# A Nanobody on an Acidic Helix: A Residue-by-Residue Walk-Through

The feature that stands out on this target surface is a pair of neighboring glutamates at the start of a helix. They give that end of the site a strong negative charge, while the helix beyond them offers small and greasy side chains, then polar ones. A binder therefore has to satisfy charge at one end and fit closely at the other.

The target is the blue light sensor protein from the Stenotrophomonas maltophilia group, and the binder is a nanobody, a single antibody domain that makes contact mainly through three loops, CDR1 to CDR3. Every structure and every binding effect described here comes from computer prediction; none was measured at the bench. Residues are numbered sequentially along each chain shown.

Target sequence: MPLHVLVYCSQAIPGLTFDQIDDLAKDAAAHNAIAGVTGVLLTDGKRSLQYLEGPEEGLALAYSRIINATSHLGVIELGRSEGGPRRFPYWSMRW

Starting nanobody sequence: DVQLQASGGGSVQAGGSLRLSCVASQNNIFIFYAGWYRQVPGSQRERVALIWGTSIKYAGSVEGRFTISRDNAKNSIYLQMNNLKPEDSAVYYCRAINGNDYWGQGTQVTVSS

Backbone model:
Amino acid sequence: MPLHVLVYCSQAIPGLTFDQIDDLAKDAAAHNAIAGVTGVLLTDGKRSLQYLEGPEEGLALAYSRIINATSHLGVIELGRSEGGPRRFPYWSMRW
Amino acid sequence: DVQLQASGGGSVQAGGSLRLSCVASQNNIFIFYAGWYRQVPGSQRERVALIWGTSIKYAGSVEGRFTISRDNAKNSIYLQMNNLKPEDSAVYYCRAINGNDYWGQGTQVTVSS
């Protein structure tokens, strides 16, 4: 199936600790690995930008978890595409 | 604990119509990714129709004949199947993805010539 891409930004809720952010990232990495989703989350602890790539169903799982999460606000989808190459071997968070 | 209940299947003559319904036991289950799939025994389950975001997609074999729709107030999706053919005979399953991957139990459609 063709590779799909989704990019969004969001804002973290106030008061998240580094340990809480780290736990969220580990949980996301585990779910994304199972769903065939790779990409990168860039964050400064207040705002986040995420690039996701994978099969359509995997992206739907990942993005619905993102939309439903209580750890951030103001999720804004910046774009979608399909048909491109896989750019990341793994999902990771970058500070 | 989310359940999807599919219904509306049955037997029809070729050229006939059926409308399938799928009801979710909780609100907001179909708002992200909702679709209909079908499976003939011995084959892989195939997607026939999908709503994801603002995008609606159909399998080539059913395009022009089937229409997927969604009613969020009733927690339901539907599949209107027109001009049915014997090769449309299958068990039809509804699917939703919202945080988790949910499947209905299926409803049998049988189209006789």

The glutamates are the target's Glu56 and Glu57. In the starting model, the binder's Lys57 (CDR2) and Arg47 (framework) form salt bridges with Glu56, and its Tyr33 (CDR1) hydrogen-bonds to Glu57. The binder's Trp52 (CDR2) covers Glu56, Leu59, Ala60 and Arg80 of the target. CDR3 and the binder's Phe32 (CDR1) reach further along the helix. Each trial below changes the best design so far, and a mutation is carried forward only if the prediction improves.

## Trial 1: K57Y

This mutation replaces the binder's Lys57, in CDR2, with tyrosine. The lysine forms a salt bridge with the target's Glu56.

The modelled interface deteriorates, so Lys57 stays. Tyr57 only grazes the target's Arg80, and the hydrogen bond from the binder's Tyr33 to Glu57 disappears as well. The likely reason is electrostatic: tyrosine is neutral and cannot replace a positive charge facing a glutamate.

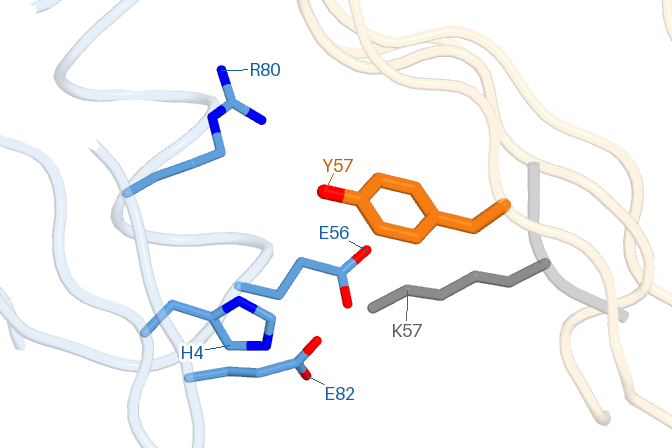
K57Y in close-up, with the old side chain in gray, the new one in orange and the target's His4, Glu56, Arg80 and Glu82 in blue. The close-ups each come from a single predicted structure, whose polar contacts are dashed; only those that persist from model to model count as bonds in the text.

## Trial 2: R95N

Here the binder's Arg95, at the base of CDR3, becomes asparagine. In the starting model the arginine makes only slight contact with the target's Glu57.

R95N is predicted to be very harmful, and the arginine is kept. The model no longer settles on a trustworthy placement of the binder, so there are no new contacts to interpret. Losing a positive charge near Glu57 may contribute, but so slight a contact does not account for so large a drop.

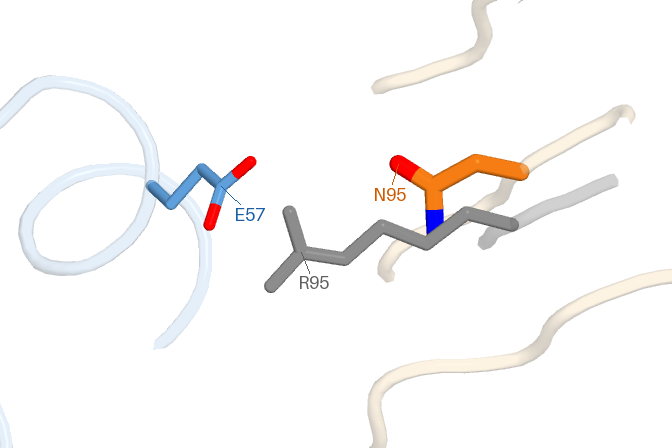
R95N in close-up, beside the target's Glu57.

## Trial 3: I97Y

The binder's Ile97 sits in the middle of CDR3, against the target's Glu57, Ala60 and Leu61. The mutation exchanges this compact, greasy side chain for a larger aromatic one with a hydroxyl group.

Computed binding goes down sharply, and isoleucine remains in the best design so far. Again the prediction gives no reliable pose. Tyrosine is probably too bulky for the space isoleucine occupies, though without a dependable model this remains a guess.

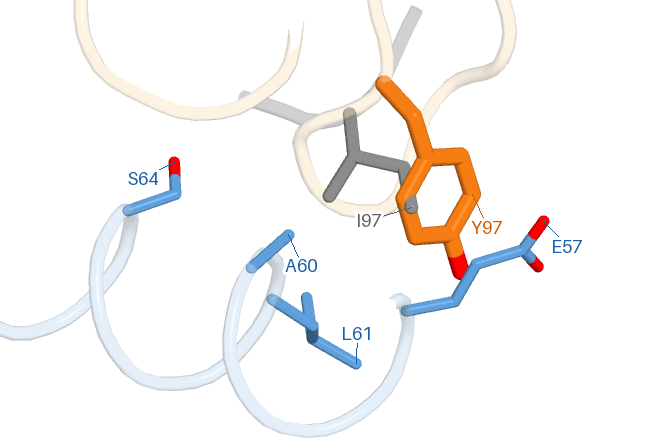
I97Y in close-up, with the target's Glu57, Ala60, Leu61 and Ser64.

## Trial 4: F32M

In CDR1, the binder's Phe32 rests against the target's Ser64 and Ile67. Methionine is also hydrophobic, but it is flexible and has no ring.

The swap is computed to be neutral, so Phe32 is retained. Met32 keeps its contact with Ser64, gives up Ile67 and picks up Tyr63. One hydrophobic contact seems to stand in for another, which would explain why so little changes.

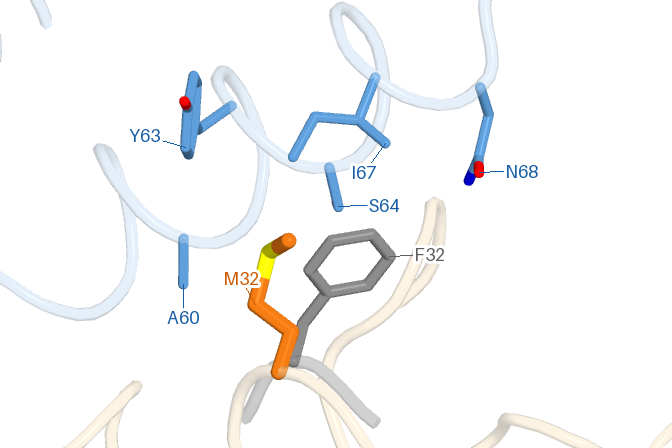
F32M in close-up, with the target's Ala60, Tyr63, Ser64, Ile67 and Asn68.

## Trial 5: G53S

The binder's Gly53, in CDR2, lies at the edge of the interface, just within reach of the target's Arg80. Serine adds a small polar side chain.

This mutation is predicted to be harmless, neither gaining nor losing appreciably, and glycine stays. Ser53 touches Arg80 as lightly as glycine does. The hydrogen bond between the binder's Tyr33 and the target's Glu57 vanishes from the model, yet the ranking hardly moves. Serine is probably small enough to fit at this edge without adding much.

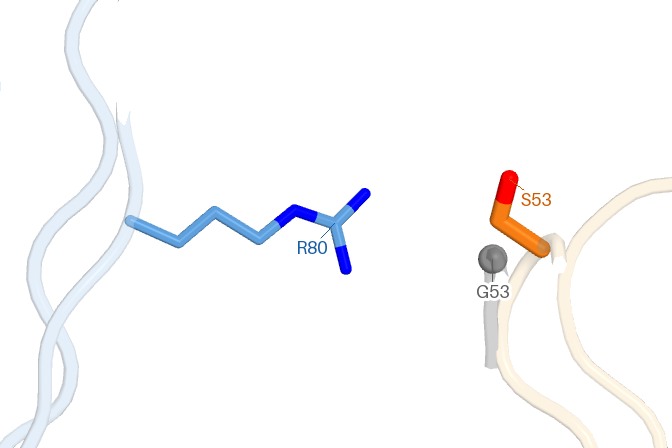
G53S in close-up, near the target's Arg80.

## Trial 6: G99E

The binder's Gly99, in CDR3, has no side chain to offer. Its backbone hydrogen-bonds to the target's Ser64 and Arg65. The mutation puts a long, negatively charged side chain at this position.

The modelled interface improves, and G99E is carried forward. The backbone bond to Ser64 survives, while the one to Arg65 is no longer seen. In return, Glu99 lies against Ser64, Arg65 and Asn68 and hydrogen-bonds to Asn68. The binder's Phe32 also gains contact with Asn68, although Tyr33 loses its bond to Glu57. A plausible reason is that glutamate supplies polar reach, and a charge opposite to that of Arg65, where glycine has neither.

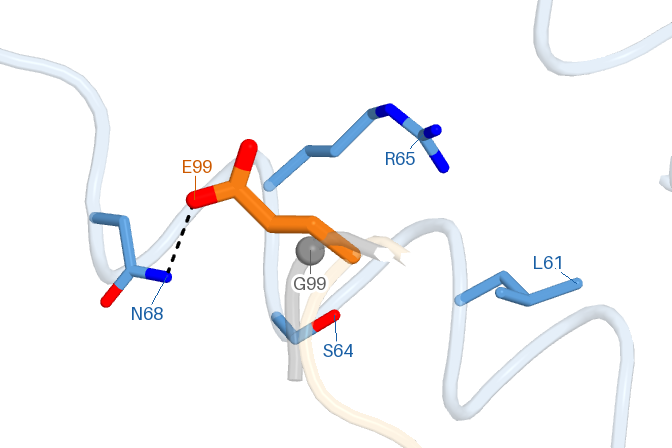
G99E in close-up, with the target's Leu61, Ser64, Arg65 and Asn68.

## Trial 7: E99D

The binder's new Glu99 is now shortened to aspartate, which has the same charge on a side chain one carbon shorter. The glutamate being replaced touches the target's Ser64, Arg65 and Asn68, with hydrogen bonds to Ser64 and Asn68.

Aspartate is computed to be unfavorable here, and Glu99 stays. Much of the network persists: Asp99 still hydrogen-bonds to Asn68, and its backbone bonds to both Ser64 and Arg65. What it loses is side-chain packing against Ser64. The shorter reach is the likeliest cause, since the charge is unchanged.

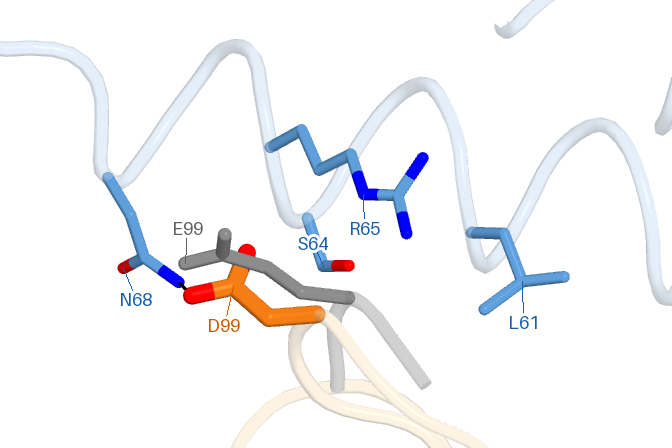
E99D in close-up, with the target's Leu61, Ser64, Arg65 and Asn68.

## Trial 8: G53D

The binder's Gly53 changes again, this time to aspartate. As before, the glycine has only a glancing contact with the target's Arg80.

Computed binding falls steeply, and glycine is kept. The model yields no dependable pose. Simple charge matching would suggest that an acid near Arg80 should help, so the contacts do not explain this result.

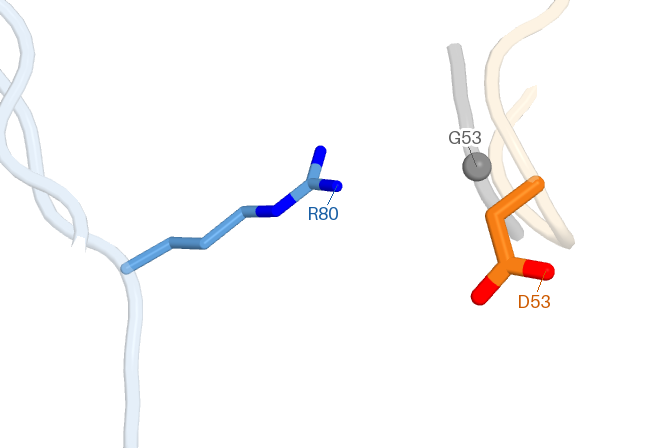
G53D in close-up, the variant laid onto the earlier design's pose, near the target's Arg80.

## Trial 9: N98S

The binder's Asn98, in CDR3, hydrogen-bonds to the target's Asn68. Serine is also polar, but shorter.

The change is predicted to be harmful, so Asn98 remains. Ser98 loses the hydrogen bond and just brushes Ala60, Leu61 and Ser64. The binder's Phe32 shifts too, trading Ser64, Ile67 and Asn68 for Ala60 and Tyr63, while Tyr33 now rests against Glu57. Serine is probably too short to keep the bond to Asn68.

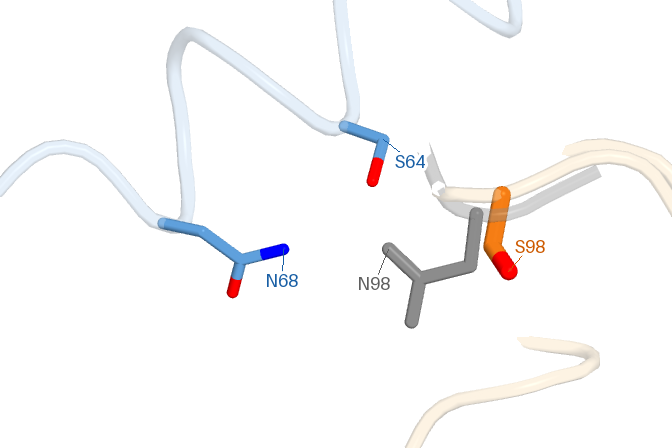
N98S in close-up, with the target's Ser64 and Asn68.

## Trial 10: D101Y

Near the end of CDR3, the binder's Asp101 makes only faint contact with the target's Leu61. The mutation replaces this short acid with a large aromatic side chain.

D101Y is computed to be favorable and joins the best design so far. Tyr101 lies against both Glu57 and Leu61. The binder's Tyr33 and Tyr37 now hydrogen-bond to Glu57, and Tyr33 also packs there, while Glu99 loses its packing against Ser64. The broad ring probably covers surface that aspartate could not.

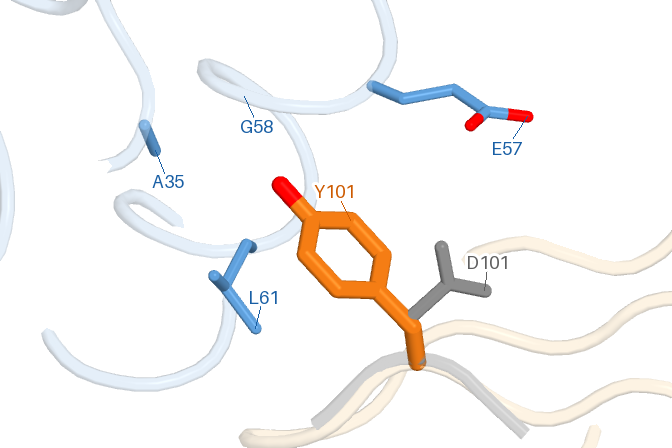
D101Y in close-up, with the target's Ala35, Glu57, Gly58 and Leu61.

## Trial 11: N98D

The binder's Asn98 is tested once more, now as aspartate, which has nearly the same shape but carries a negative charge. The asparagine it replaces hydrogen-bonds to the target's Asn68.

The modelled interface deteriorates badly, and Asn98 stays. The bond to Asn68 is still present, and the binder's Arg95 gains packing against Glu57, but the backbone bond from Glu99 to Arg65 is lost. With size almost unchanged, the added charge is the natural suspect.

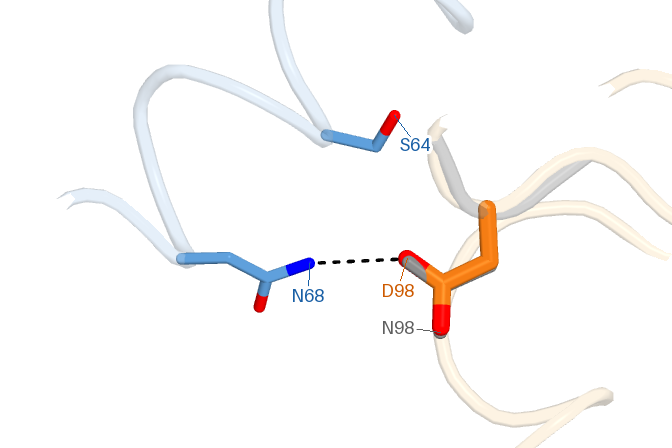
N98D in close-up, with the target's Ser64 and Asn68.

## Trial 12: I97Q

Glutamine takes the place of the binder's Ile97, which sits against the target's Glu57, Ala60 and Leu61. The new side chain is uncharged but polar.

This is predicted to be severely harmful, and isoleucine is retained. No credible pose emerges. A polar amide probably pays a price for sitting beside greasy Ala60 and Leu61.

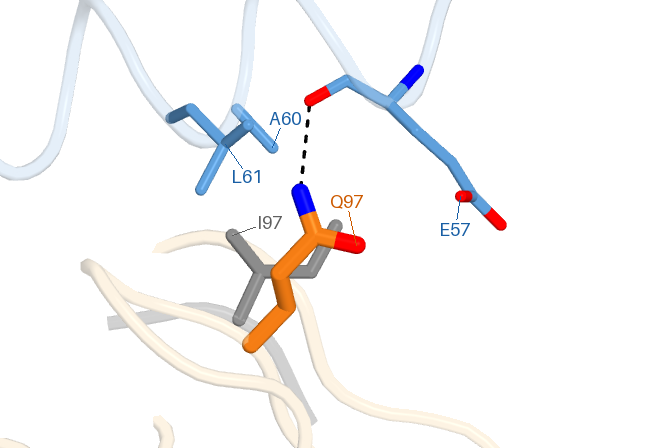
I97Q in close-up, with the target's Glu57, Ala60 and Leu61.

## Trial 13: I97L

Leucine is the mildest change yet at the binder's position 97: the same atoms as isoleucine, branched differently. Ile97 still contacts the target's Glu57, Ala60 and Leu61.

Even so, computed binding goes down, and Ile97 is kept. Leu97 holds on to Glu57 and Leu61 but loses Ala60. Elsewhere, the binder's Glu99 exchanges its backbone bond to Arg65 for a salt bridge with it, and Trp52 lets go of Leu6. The branching of isoleucine seems to suit the surface around Ala60 better.

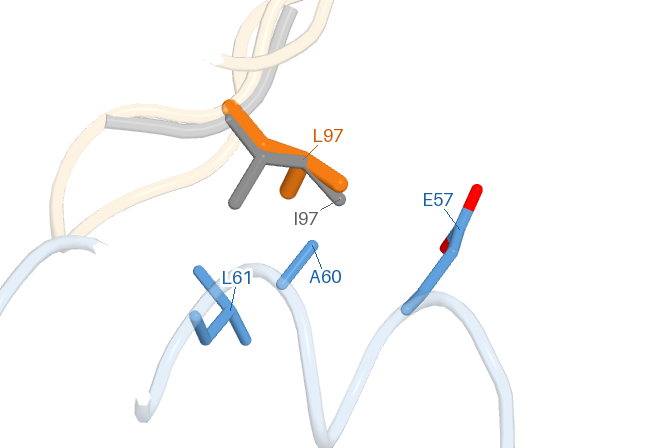
I97L in close-up, with the target's Glu57, Ala60 and Leu61.

## Trial 14: I97K

Now the binder's Ile97 becomes lysine, long and positively charged. The isoleucine touches Glu57, Ala60 and Leu61, so the new charge would have a target glutamate nearby.

The mutation is computed to be highly unfavorable, and Ile97 stays. The prediction offers no reliable placement. Attraction to Glu57 evidently does not rescue the model, perhaps because a charged group is poorly suited to the greasy part of this contact.

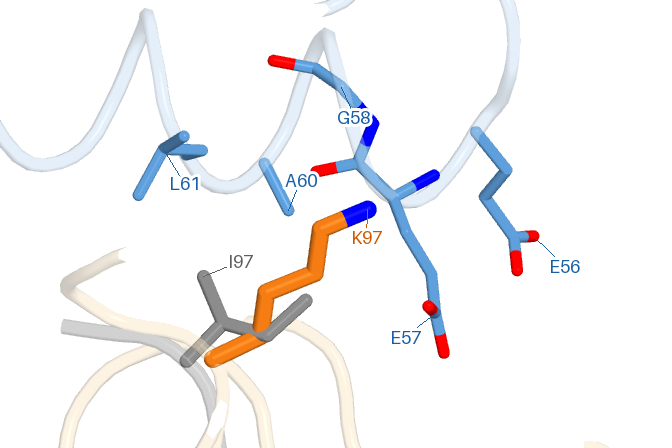
I97K in close-up, the variant laid onto the earlier design's pose, with the target's Glu56, Glu57, Gly58, Ala60 and Leu61.

## Trial 15: N98R

Arginine replaces the binder's Asn98, the partner of the target's Asn68. It can still hydrogen-bond, but it is much larger and positively charged.

The modelled interface deteriorates by a wide margin, leaving Asn98 in place. Arg98 does keep a hydrogen bond to Asn68, while the binder's Phe32 loses its contact with that residue. Extra bulk and charge are the probable problem, since the hydrogen bond itself survives.

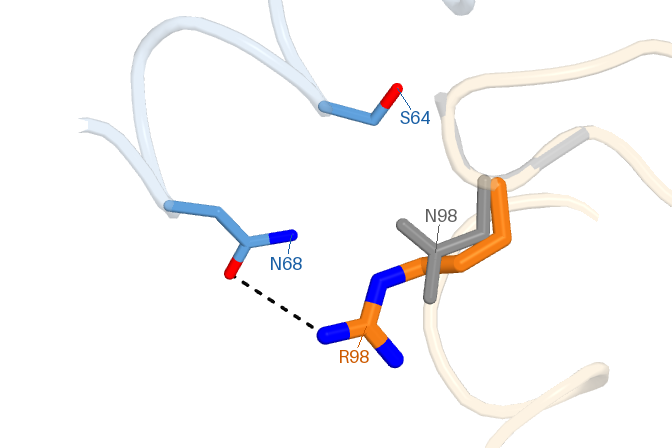
N98R in close-up, with the target's Ser64 and Asn68.

## Trial 16: F32L

The binder's Phe32 is revisited, with leucine in place of the aromatic ring. In the best design so far, Phe32 lies against the target's Ser64, Ile67 and Asn68.

The modelled interface improves, and F32L is carried forward. Leu32 keeps Ser64 and Ile67, gives up Asn68 and gains Tyr63, which the binder's Trp52 now reaches too. A compact aliphatic side chain may simply fit better beside Ile67.

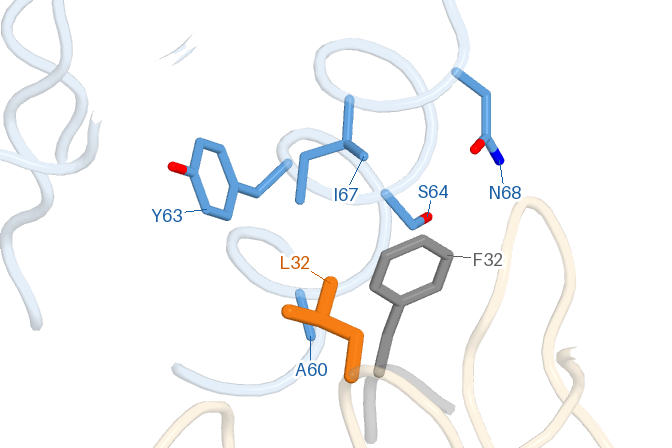
F32L in close-up, with the target's Ala60, Tyr63, Ser64, Ile67 and Asn68.

## The final design

The overall best design carries G99E + D101Y + F32L, and its computed binding is far better than that of the start.

Final nanobody sequence: DVQLQASGGGSVQAGGSLRLSCVASQNNIFILYAGWYRQVPGSQRERVALIWGTSIKYAGSVEGRFTISRDNAKNSIYLQMNNLKPEDSAVYYCRAINENYYWGQGTQVTVSS

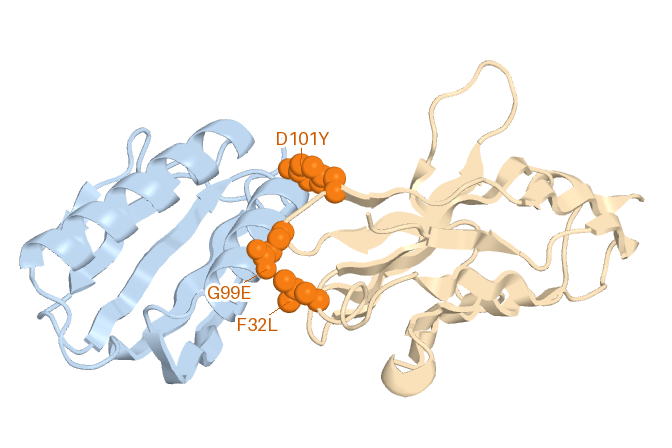
The whole final complex, with the target in pale blue, the binder in pale orange and the side chains that differ from the start as orange spheres.

## What this target wants from a binder

At the acidic end, the predictions favor positive charge. In the final model, the binder's Lys57 bridges to the target's Glu56 and Glu82, Arg47 to Glu56, and Arg95 to Glu57. Replacing Lys57 or Arg95 with a neutral residue is predicted to hurt, though only one replacement was tried at each. Tyr33, Tyr37 and Trp52 add hydrogen bonds and packing around the same end, but were never varied themselves.

The center is exacting. Position 97 favors isoleucine: leucine is predicted to be worse, and tyrosine, glutamine and lysine far worse. Position 98 favors asparagine, which is neutral and long enough to bond to Asn68. Keeping that bond is not sufficient, as the aspartate and arginine variants show.

Around the center, position 99 favors glutamate over both glycine and the shorter aspartate. Position 101 favors tyrosine over aspartate, with no other residue tested. Position 32 favors leucine; methionine merely matched phenylalanine, in an earlier version of the design. At position 53, serine is tolerated, but aspartate should be avoided for reasons the contacts leave open.

In short, the predictions favor positive charge facing the glutamates, a snug isoleucine against Ala60 and Leu61, and a neutral asparagine and a full-length glutamate near Asn68.